A two-helix minibinder for a tyrosine recombinase domain

Our target is a bacterial Tyr recombinase domain-containing protein, shown here with this sequence: MLEQSEVVALLANLSPRDRLLVLTGLTFGTRISETLSFTFGAVEGRYVHIASAKGSDNVSFEVPARYHADVEALRVLYLDQGREVTASTPLFLSRKGDNKAITRQQASEVITAACARLGIDGKVNSHSARKTFVTRIYAMTGKDIAETKKYSRHKSLANLDYYIGTTDDLSLVARLDWT

We start from a minibinder of 71 residues: QKKEKKEKKEKYLKYLEDLLELFKKILRRYERRLRKYGSKGGDKKKLKKRIRAIKKVIKRMEKLIERLKNQ

A model of the two together, with the target as the first chain:
């Protein structure tokens, strides 16, 4: 999970492609495989539709203006490189110029290398953007796990145990009043 | 935290406006290159297509900025 200062540092110090790679997971809670399936056409409208492969719910999110702006920054980068950009073009192209998306391994290497360069905790991996998204949503809902589940797309609440801040403070029983 | 929300919005608009200015610089570079080409149809056609694409990007960015200013 990334702290706010780490998020700011990452987004400020990455190329347009790598910045959007991290931003996608932070903004929509996508898993890396879902993130890598995005095309320019999928994100240029008002809504992005995320269809889960297995065991997760489908969701549609309104695309923030910040995300659209960073998509346009990436489009300009690719145009300046002489690439053709269409609705079917993957967002996260390799540097080889073959218009093919980077692999999961390449995306993980990009994130890990960026974190190492910036001195961010070495436990950051390809799942950290999604974990940060879910943790942030959980806090924003006032620790409402059921509401959080709608955003995280988990099928059951049991799968959210990692994000639940547990406490052994069961002191409420002392406050019960039967008078 | 009205002050903090206003400061964040102003930084966000600054980011978008700086990005728009960068896109306009790139467009001006492409337009200068276009004026240097003579009758070479292939390279000139590719550059014209790129110029049209970045003009569309600029229009989309201007709409985004205007929308955020009006919120």
């Amino acid at each position: 999970m990334l702290e706010q200062s780490e998020v700011v540092a990452l987004l400020a110090n990455l190329s347009p492609r790598d910045r959007l790679l991290v931003l996608t997971g932070l903004t929509f809670g996508t898993r890396i495989s879902e993130t890598l399936s995005f095309t320019f056409g999928a994100v240029e409208g008002r809504y992005v539709h995320i269809a889960s492969a297995k065991g997760s719910d489908n969701v549609s999110f309104e695309v923030p203006a910040r995300y659209h702006a960073d998509v346009e920054a990436l489009r300009v980068l690719y145009l300046d490189q002489g690439r053709e950009v269409t609705a079917s073009t993957p967002l996260f192209l390799s540097r080889k110029g073959d218009n093919k998306a980077i692999t999961r391994q390449q995306a993980s290497e990009v994130i890990t290398a960026a974190c190492a360069r910036l001195g961010i905790d070495g436990k950051v991996n390809s799942h950290s953007a999604r974990k940060t998204f879910v943790t942030r949503i959980y806090a924003m809902t006032g620790k409402d796990i059921a509401e959080t589940k709608k955003y995280s797309r988990h099928k059951s609440l049991a799968n959210l145990d990692y994000y639940i801040g547990t406490t052994d403070d069961l002191s409420l029983v002392a406050r019960l009043d039967w008078t | 935290q009205k002050k903090e929300k206003k400061e964040k919005k102003e930084k966000y608009l600054k980011y978008l406006e700086d990005l728009l200015e960068l896109f306009k610089k790139i467009l001006r570079r492409y337009e200068r290159r276009l004026r240097k080409y003579g009758s070479k149809g292939g390279d000139k056609k590719k550059l014209k297509k790129r110029i049209r694409a970045i003009k569309k990007v600029i229009k989309r960015m201007e709409k985004l900025i205007e929308r955020l200013k009006n919120q």

The site is mainly a stretch of target helix from Ala65 to Asp80, followed by a loop carrying Gly82 and Glu84. Small or oily residues, Ala69, Ala73, Val76 and Leu79, lie among charged ones, Arg66, Asp70, Glu72 and Arg75. The binder lays two helices against this surface. Every structure and every effect I describe comes from computation, not from measurement. We compare each variant with the working design, meaning the best one so far.

We begin on the binder's second helix with lysine 48 to glutamate. The lysine has no lasting contact with the target. In comparison to the working design, this variant shows essentially no change in predicted affinity. The glutamate makes no steady contact either, which probably explains why reversing the charge matters so little. We keep the lysine.

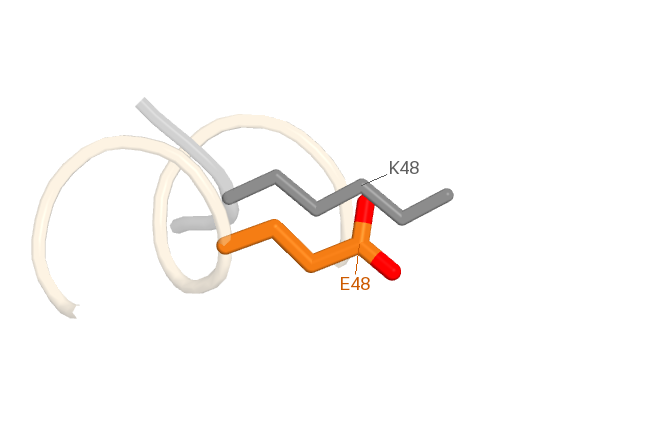
Lysine 48 to glutamate, with the old side chain gray and the new one orange; target residues, blue in these close-ups, are too distant to appear here. These views use one predicted model apiece and draw its polar contacts as dashes; some don't hold up in repeat predictions, and the text doesn't count them.

Next door, we change lysine 49 to arginine. Lys49 forms a salt bridge with Glu84 in the target's loop. For predicted binding, the substitution is inconsequential. The arginine keeps the positive charge but does not hold the bridge, so that pairing seems to contribute little. Lys49 stays.

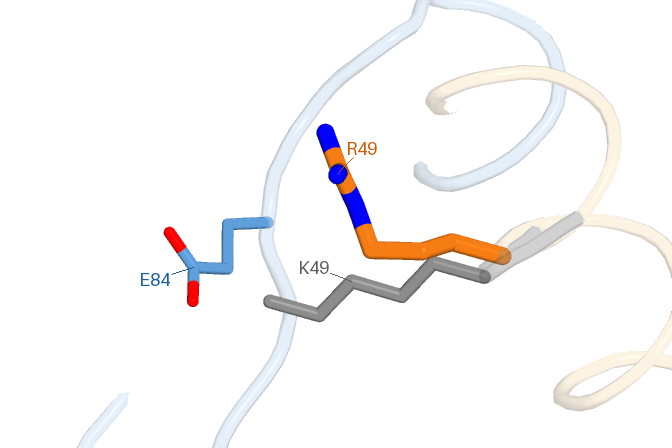
Lysine 49 to arginine, with the target's Glu84.

Farther along the same helix is arginine 67 to leucine. The arginine only grazes the target's Ala65. The computed effect on binding is neutral, and we leave the substitution behind. The leucine finds no steady partner, and elsewhere the bridge from the binder's Lys49 to Glu84 disappears, again at no apparent cost.

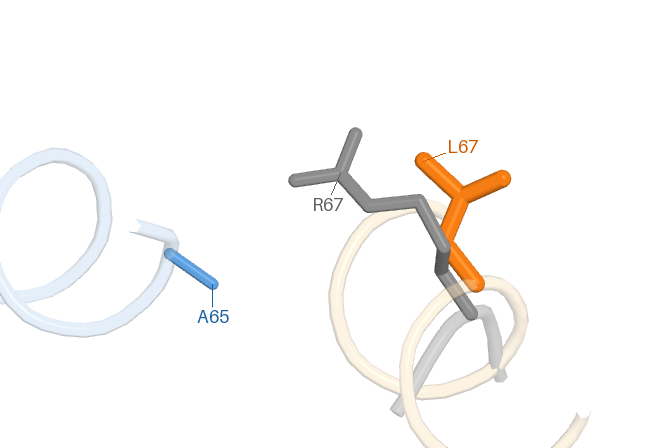
Arginine 67 to leucine, with the target's Ala65.

Now to the first helix, and tyrosine 30 to phenylalanine. Tyr30 rests against the target's Asp80 and hydrogen-bonds to it. Compared with the working design, this variant shows a loss of predicted affinity. The phenylalanine packs against Leu79 and Asp80 but has no hydroxyl for the bond. Meanwhile, the binder's Arg50 moves its backbone hydrogen bond from the target's Leu79 to Gly82, and the binder's Tyr15 stops packing against Arg66 and Asp70. The cost could come from these wider shifts as much as from the missing hydroxyl. We keep the tyrosine.

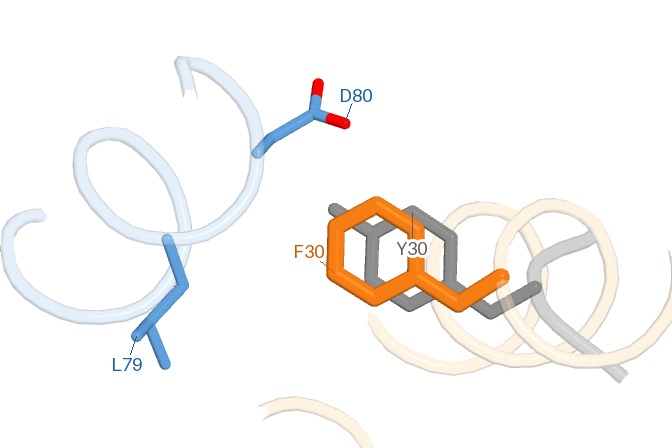
Tyrosine 30 to phenylalanine, with the target's Leu79 and Asp80.

Back on the second helix, we try leucine 64 to phenylalanine. The leucine sits against the target's Ala65 and His68. For predicted binding, this is very harmful. The ring keeps His68 but loses Ala65, and although the binder's Tyr30 gains a hydrogen bond to the backbone of Asp80, its Tyr15 no longer packs on Asp70. My reading is that the larger, more rigid ring fits poorly where leucine sits comfortably. Leu64 remains.

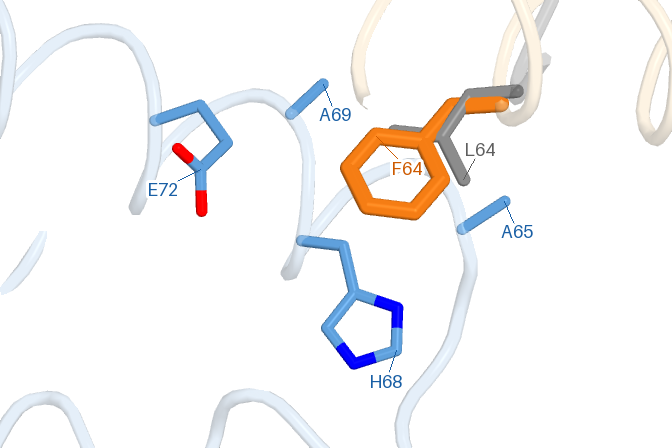
Leucine 64 to phenylalanine, with the target's Ala65, His68, Ala69 and Glu72.

Then comes tyrosine 15 to isoleucine, on the first helix. Tyr15 lies against the target's Arg66 and Asp70 and hydrogen-bonds to the aspartate. The predicted effect on binding is strongly unfavorable. Isoleucine makes no steady contact at all. It is shorter and has no polar tip, so it probably can neither reach these charged residues nor bond with them. We hold on to Tyr15.

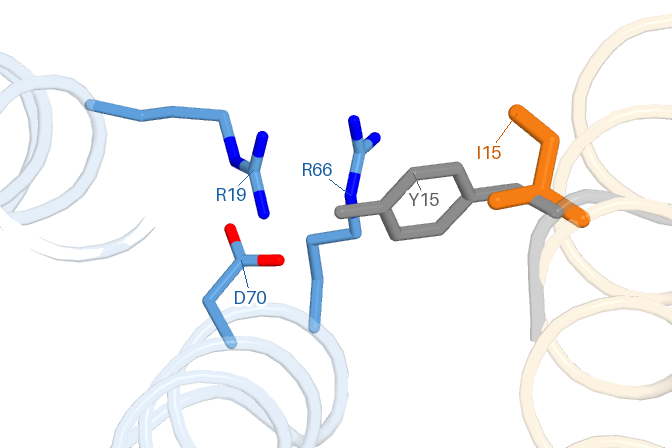
Tyrosine 15 to isoleucine, with the target's Arg19, Arg66 and Asp70.

Consider arginine 60 to lysine, on the second helix. Arg60 packs against the target's Glu72 and forms a salt bridge with it, while lying near the like charge of Arg75. Relative to the working design, the lysine variant shows a large loss of predicted affinity, and we set it aside. It has no reliably modelled position on the target, so I cannot describe new contacts. Positive charge alone seems insufficient; arginine's reach and its flat, hydrogen-bonding head may be what suit Glu72.

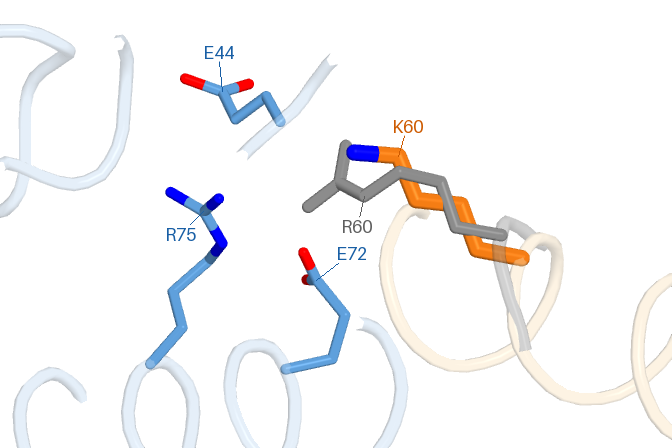
Arginine 60 to lysine, with the target's Glu44, Glu72 and Arg75.

At the same position, we try arginine 60 to isoleucine, again replacing the partner of Glu72. For binding, this is predicted to be severely harmful, and the placement of the binder is again uncertain. Isoleucine removes any repulsion from the target's Arg75, but also the salt bridge. Both replacements point to a need for arginine itself, and we keep it.

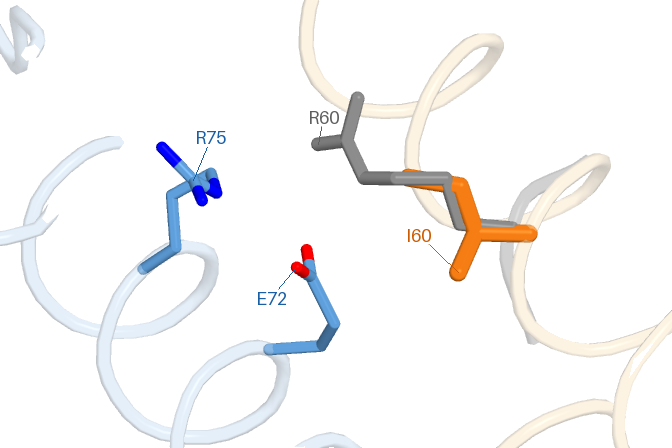
Arginine 60 to isoleucine, laid onto the earlier design's pose, with the target's Glu72 and Arg75.

Two turns back along that helix is alanine 53 to phenylalanine. The alanine's methyl group touches the target's Leu79. The computed effect on binding is highly unfavorable. No trustworthy arrangement of the complex emerges, so the reason is a guess: where a methyl already reaches the target, a ring probably has no room. Ala53 stays.

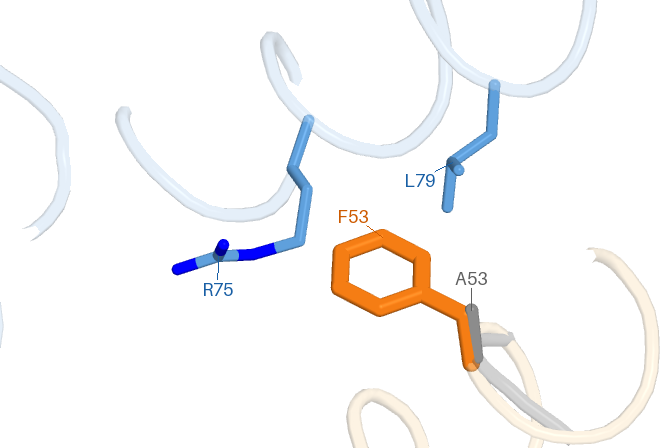
Alanine 53 to phenylalanine, laid onto the earlier design's pose, with the target's Arg75 and Leu79.

Near the end of the second helix, we change leucine 68 to phenylalanine. This leucine has no steady contact with the target. Against the working design, the variant shows a gain in predicted affinity. The ring just brushes the target's Ala65, and so light a touch does not really explain the gain. Phe68 becomes part of the working design.

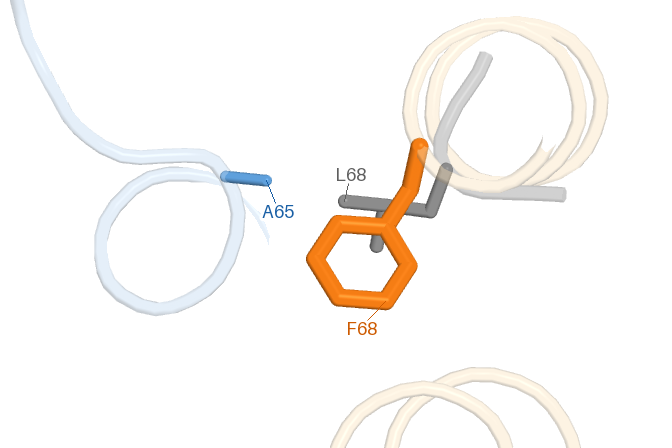
Leucine 68 to phenylalanine, with the target's Ala65.

On that background comes valine 57 to serine, in the middle of the second helix. The valine packs against the target's Glu72 and Val76. For predicted binding, the substitution is beneficial. Serine gives up that packing and hydrogen-bonds to Glu72, plausibly a better match for a carboxylate than an oily side chain. Other contacts adjust: the binder's Ile54 shifts from Val76 to Leu79, and its Tyr30 adds a hydrogen bond to the backbone of Asp80, while its Tyr15 and Leu19 lose their packing on Arg66 and Ala69, respectively. We carry Ser57 forward with Phe68.

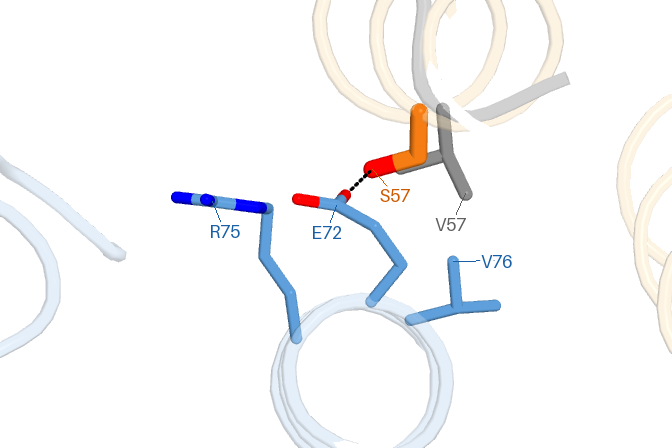
Valine 57 to serine, with the target's Glu72, Arg75 and Val76.

Turning to the first helix, we have tyrosine 12 to leucine. Tyr12 leans on the target's Arg66 and hydrogen-bonds to its backbone. The predicted effect on binding is favorable. Leucine keeps the packing without the bond. Nearby, the binder's Tyr15 now packs against Arg66 and Asp70, and its Leu19 returns to Ala69. The smaller side chain may let this helix settle more closely, outweighing the lost bond. Leu12 joins the working design.

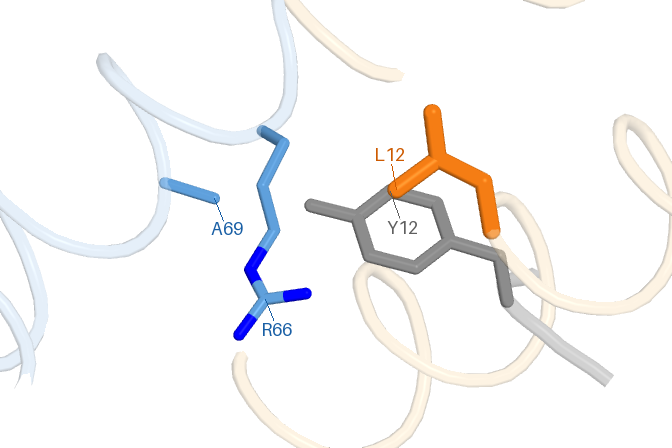
Tyrosine 12 to leucine, with the target's Arg66 and Ala69.

With those three substitutions in place, we revisit tyrosine 30 to phenylalanine. The tyrosine now packs on the target's Asp80 and hydrogen-bonds to both its side chain and its backbone. In comparison to the working design, the variant shows about the same predicted affinity. Phenylalanine retains only the packing. The binder's Arg50 loses its bond to the backbone of Leu79 but touches Gly82, and its Ile26 meets Val76. This time Tyr15 holds its contacts, which may be why the earlier penalty does not recur. Tyr30 stays, though the value of its hydroxyl seems to depend on the rest of the design.

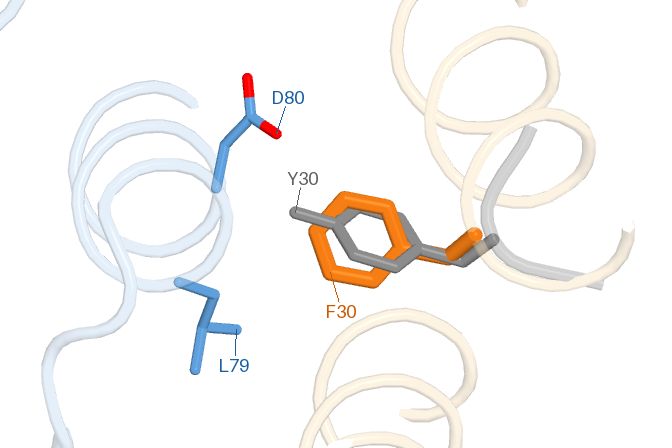
Tyrosine 30 to phenylalanine in the updated design, with the target's Leu79 and Asp80.

We also try lysine 49 to histidine, where the lysine is still bridging to the target's Glu84. For binding, this is predicted to make no real difference. Histidine has no steady contact, while the binder's Ile26 picks up Val76. As with arginine here, the bridge appears dispensable. The working design is unchanged.

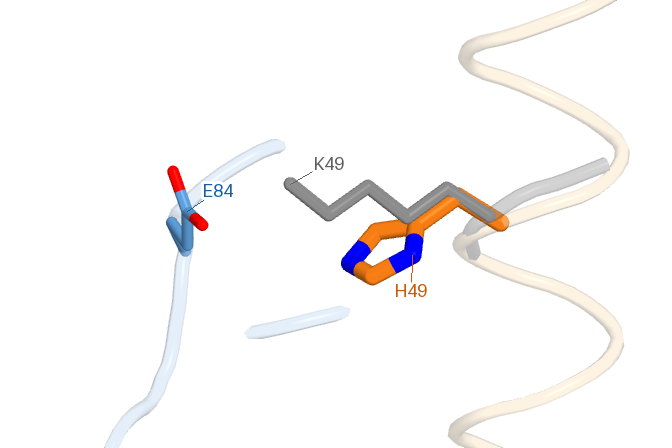
Lysine 49 to histidine, with the target's Glu84.

In the middle of the first helix is phenylalanine 23 to alanine. The ring covers the target's Glu72, Ala73 and Val76. The computed effect on binding is unfavorable. Alanine scarcely reaches Val76. The binder's Tyr15 trades its packing on Arg66 and Asp70 for Ala69 and a hydrogen bond to the target's Arg19, and the binder's Leu16 replaces its Leu19 against Ala69. Removing the ring probably leaves a gap that this reshuffling cannot make up for. We keep Phe23.

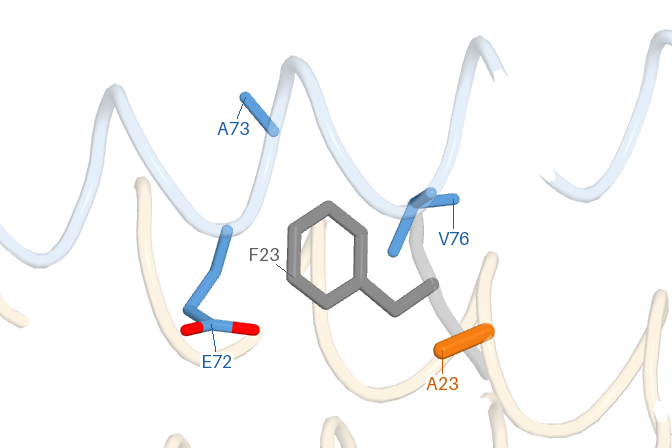
Phenylalanine 23 to alanine, with the target's Glu72, Ala73 and Val76.

The best design overall therefore combines tyrosine 12 to leucine, valine 57 to serine and leucine 68 to phenylalanine. It is predicted to bind far better than the starting design, with a confidently modelled interface. Here is its sequence: QKKEKKEKKEKLLKYLEDLLELFKKILRRYERRLRKYGSKGGDKKKLKKRIRAIKKSIKRMEKLIERFKNQ

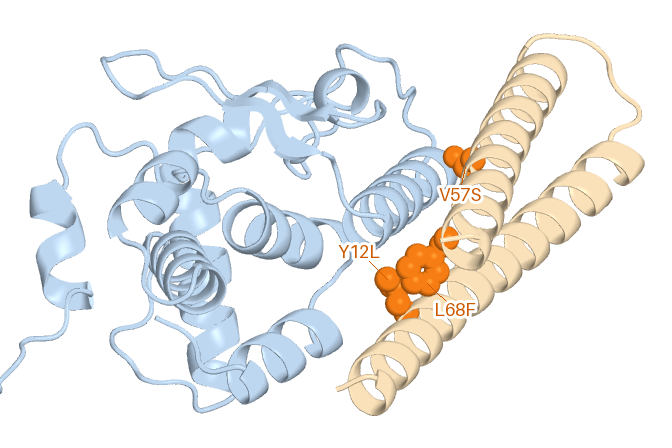
The final complex, with the target pale blue, the binder pale orange and the side chains that differ from the start as orange spheres.

So what does this target want from a binder? On the first helix, the predictions favor a large hydrophobic side chain, Phe23, over the target's Ala73 and Val76, with Leu19 alongside. They favor tyrosine at 15 to reach Arg66 and bond with Asp70, and leucine over tyrosine at 12. At 30, tyrosine is the safer partner for Asp80, although phenylalanine can be tolerated.

On the second helix, they favor polar partners for the target's Glu72: arginine at 60 and serine at 57. They also favor a small residue at 53 against Leu79, leucine at 64 against Ala65 and His68, and phenylalanine at 68, for reasons that remain unclear. Binder positions 48, 49 and 67 tolerate the changes tried. What the predictions argue against is putting a bulky ring at 53 or 64, trimming away the ring at 15 or 23, and assuming that lysine can stand in for Arg60.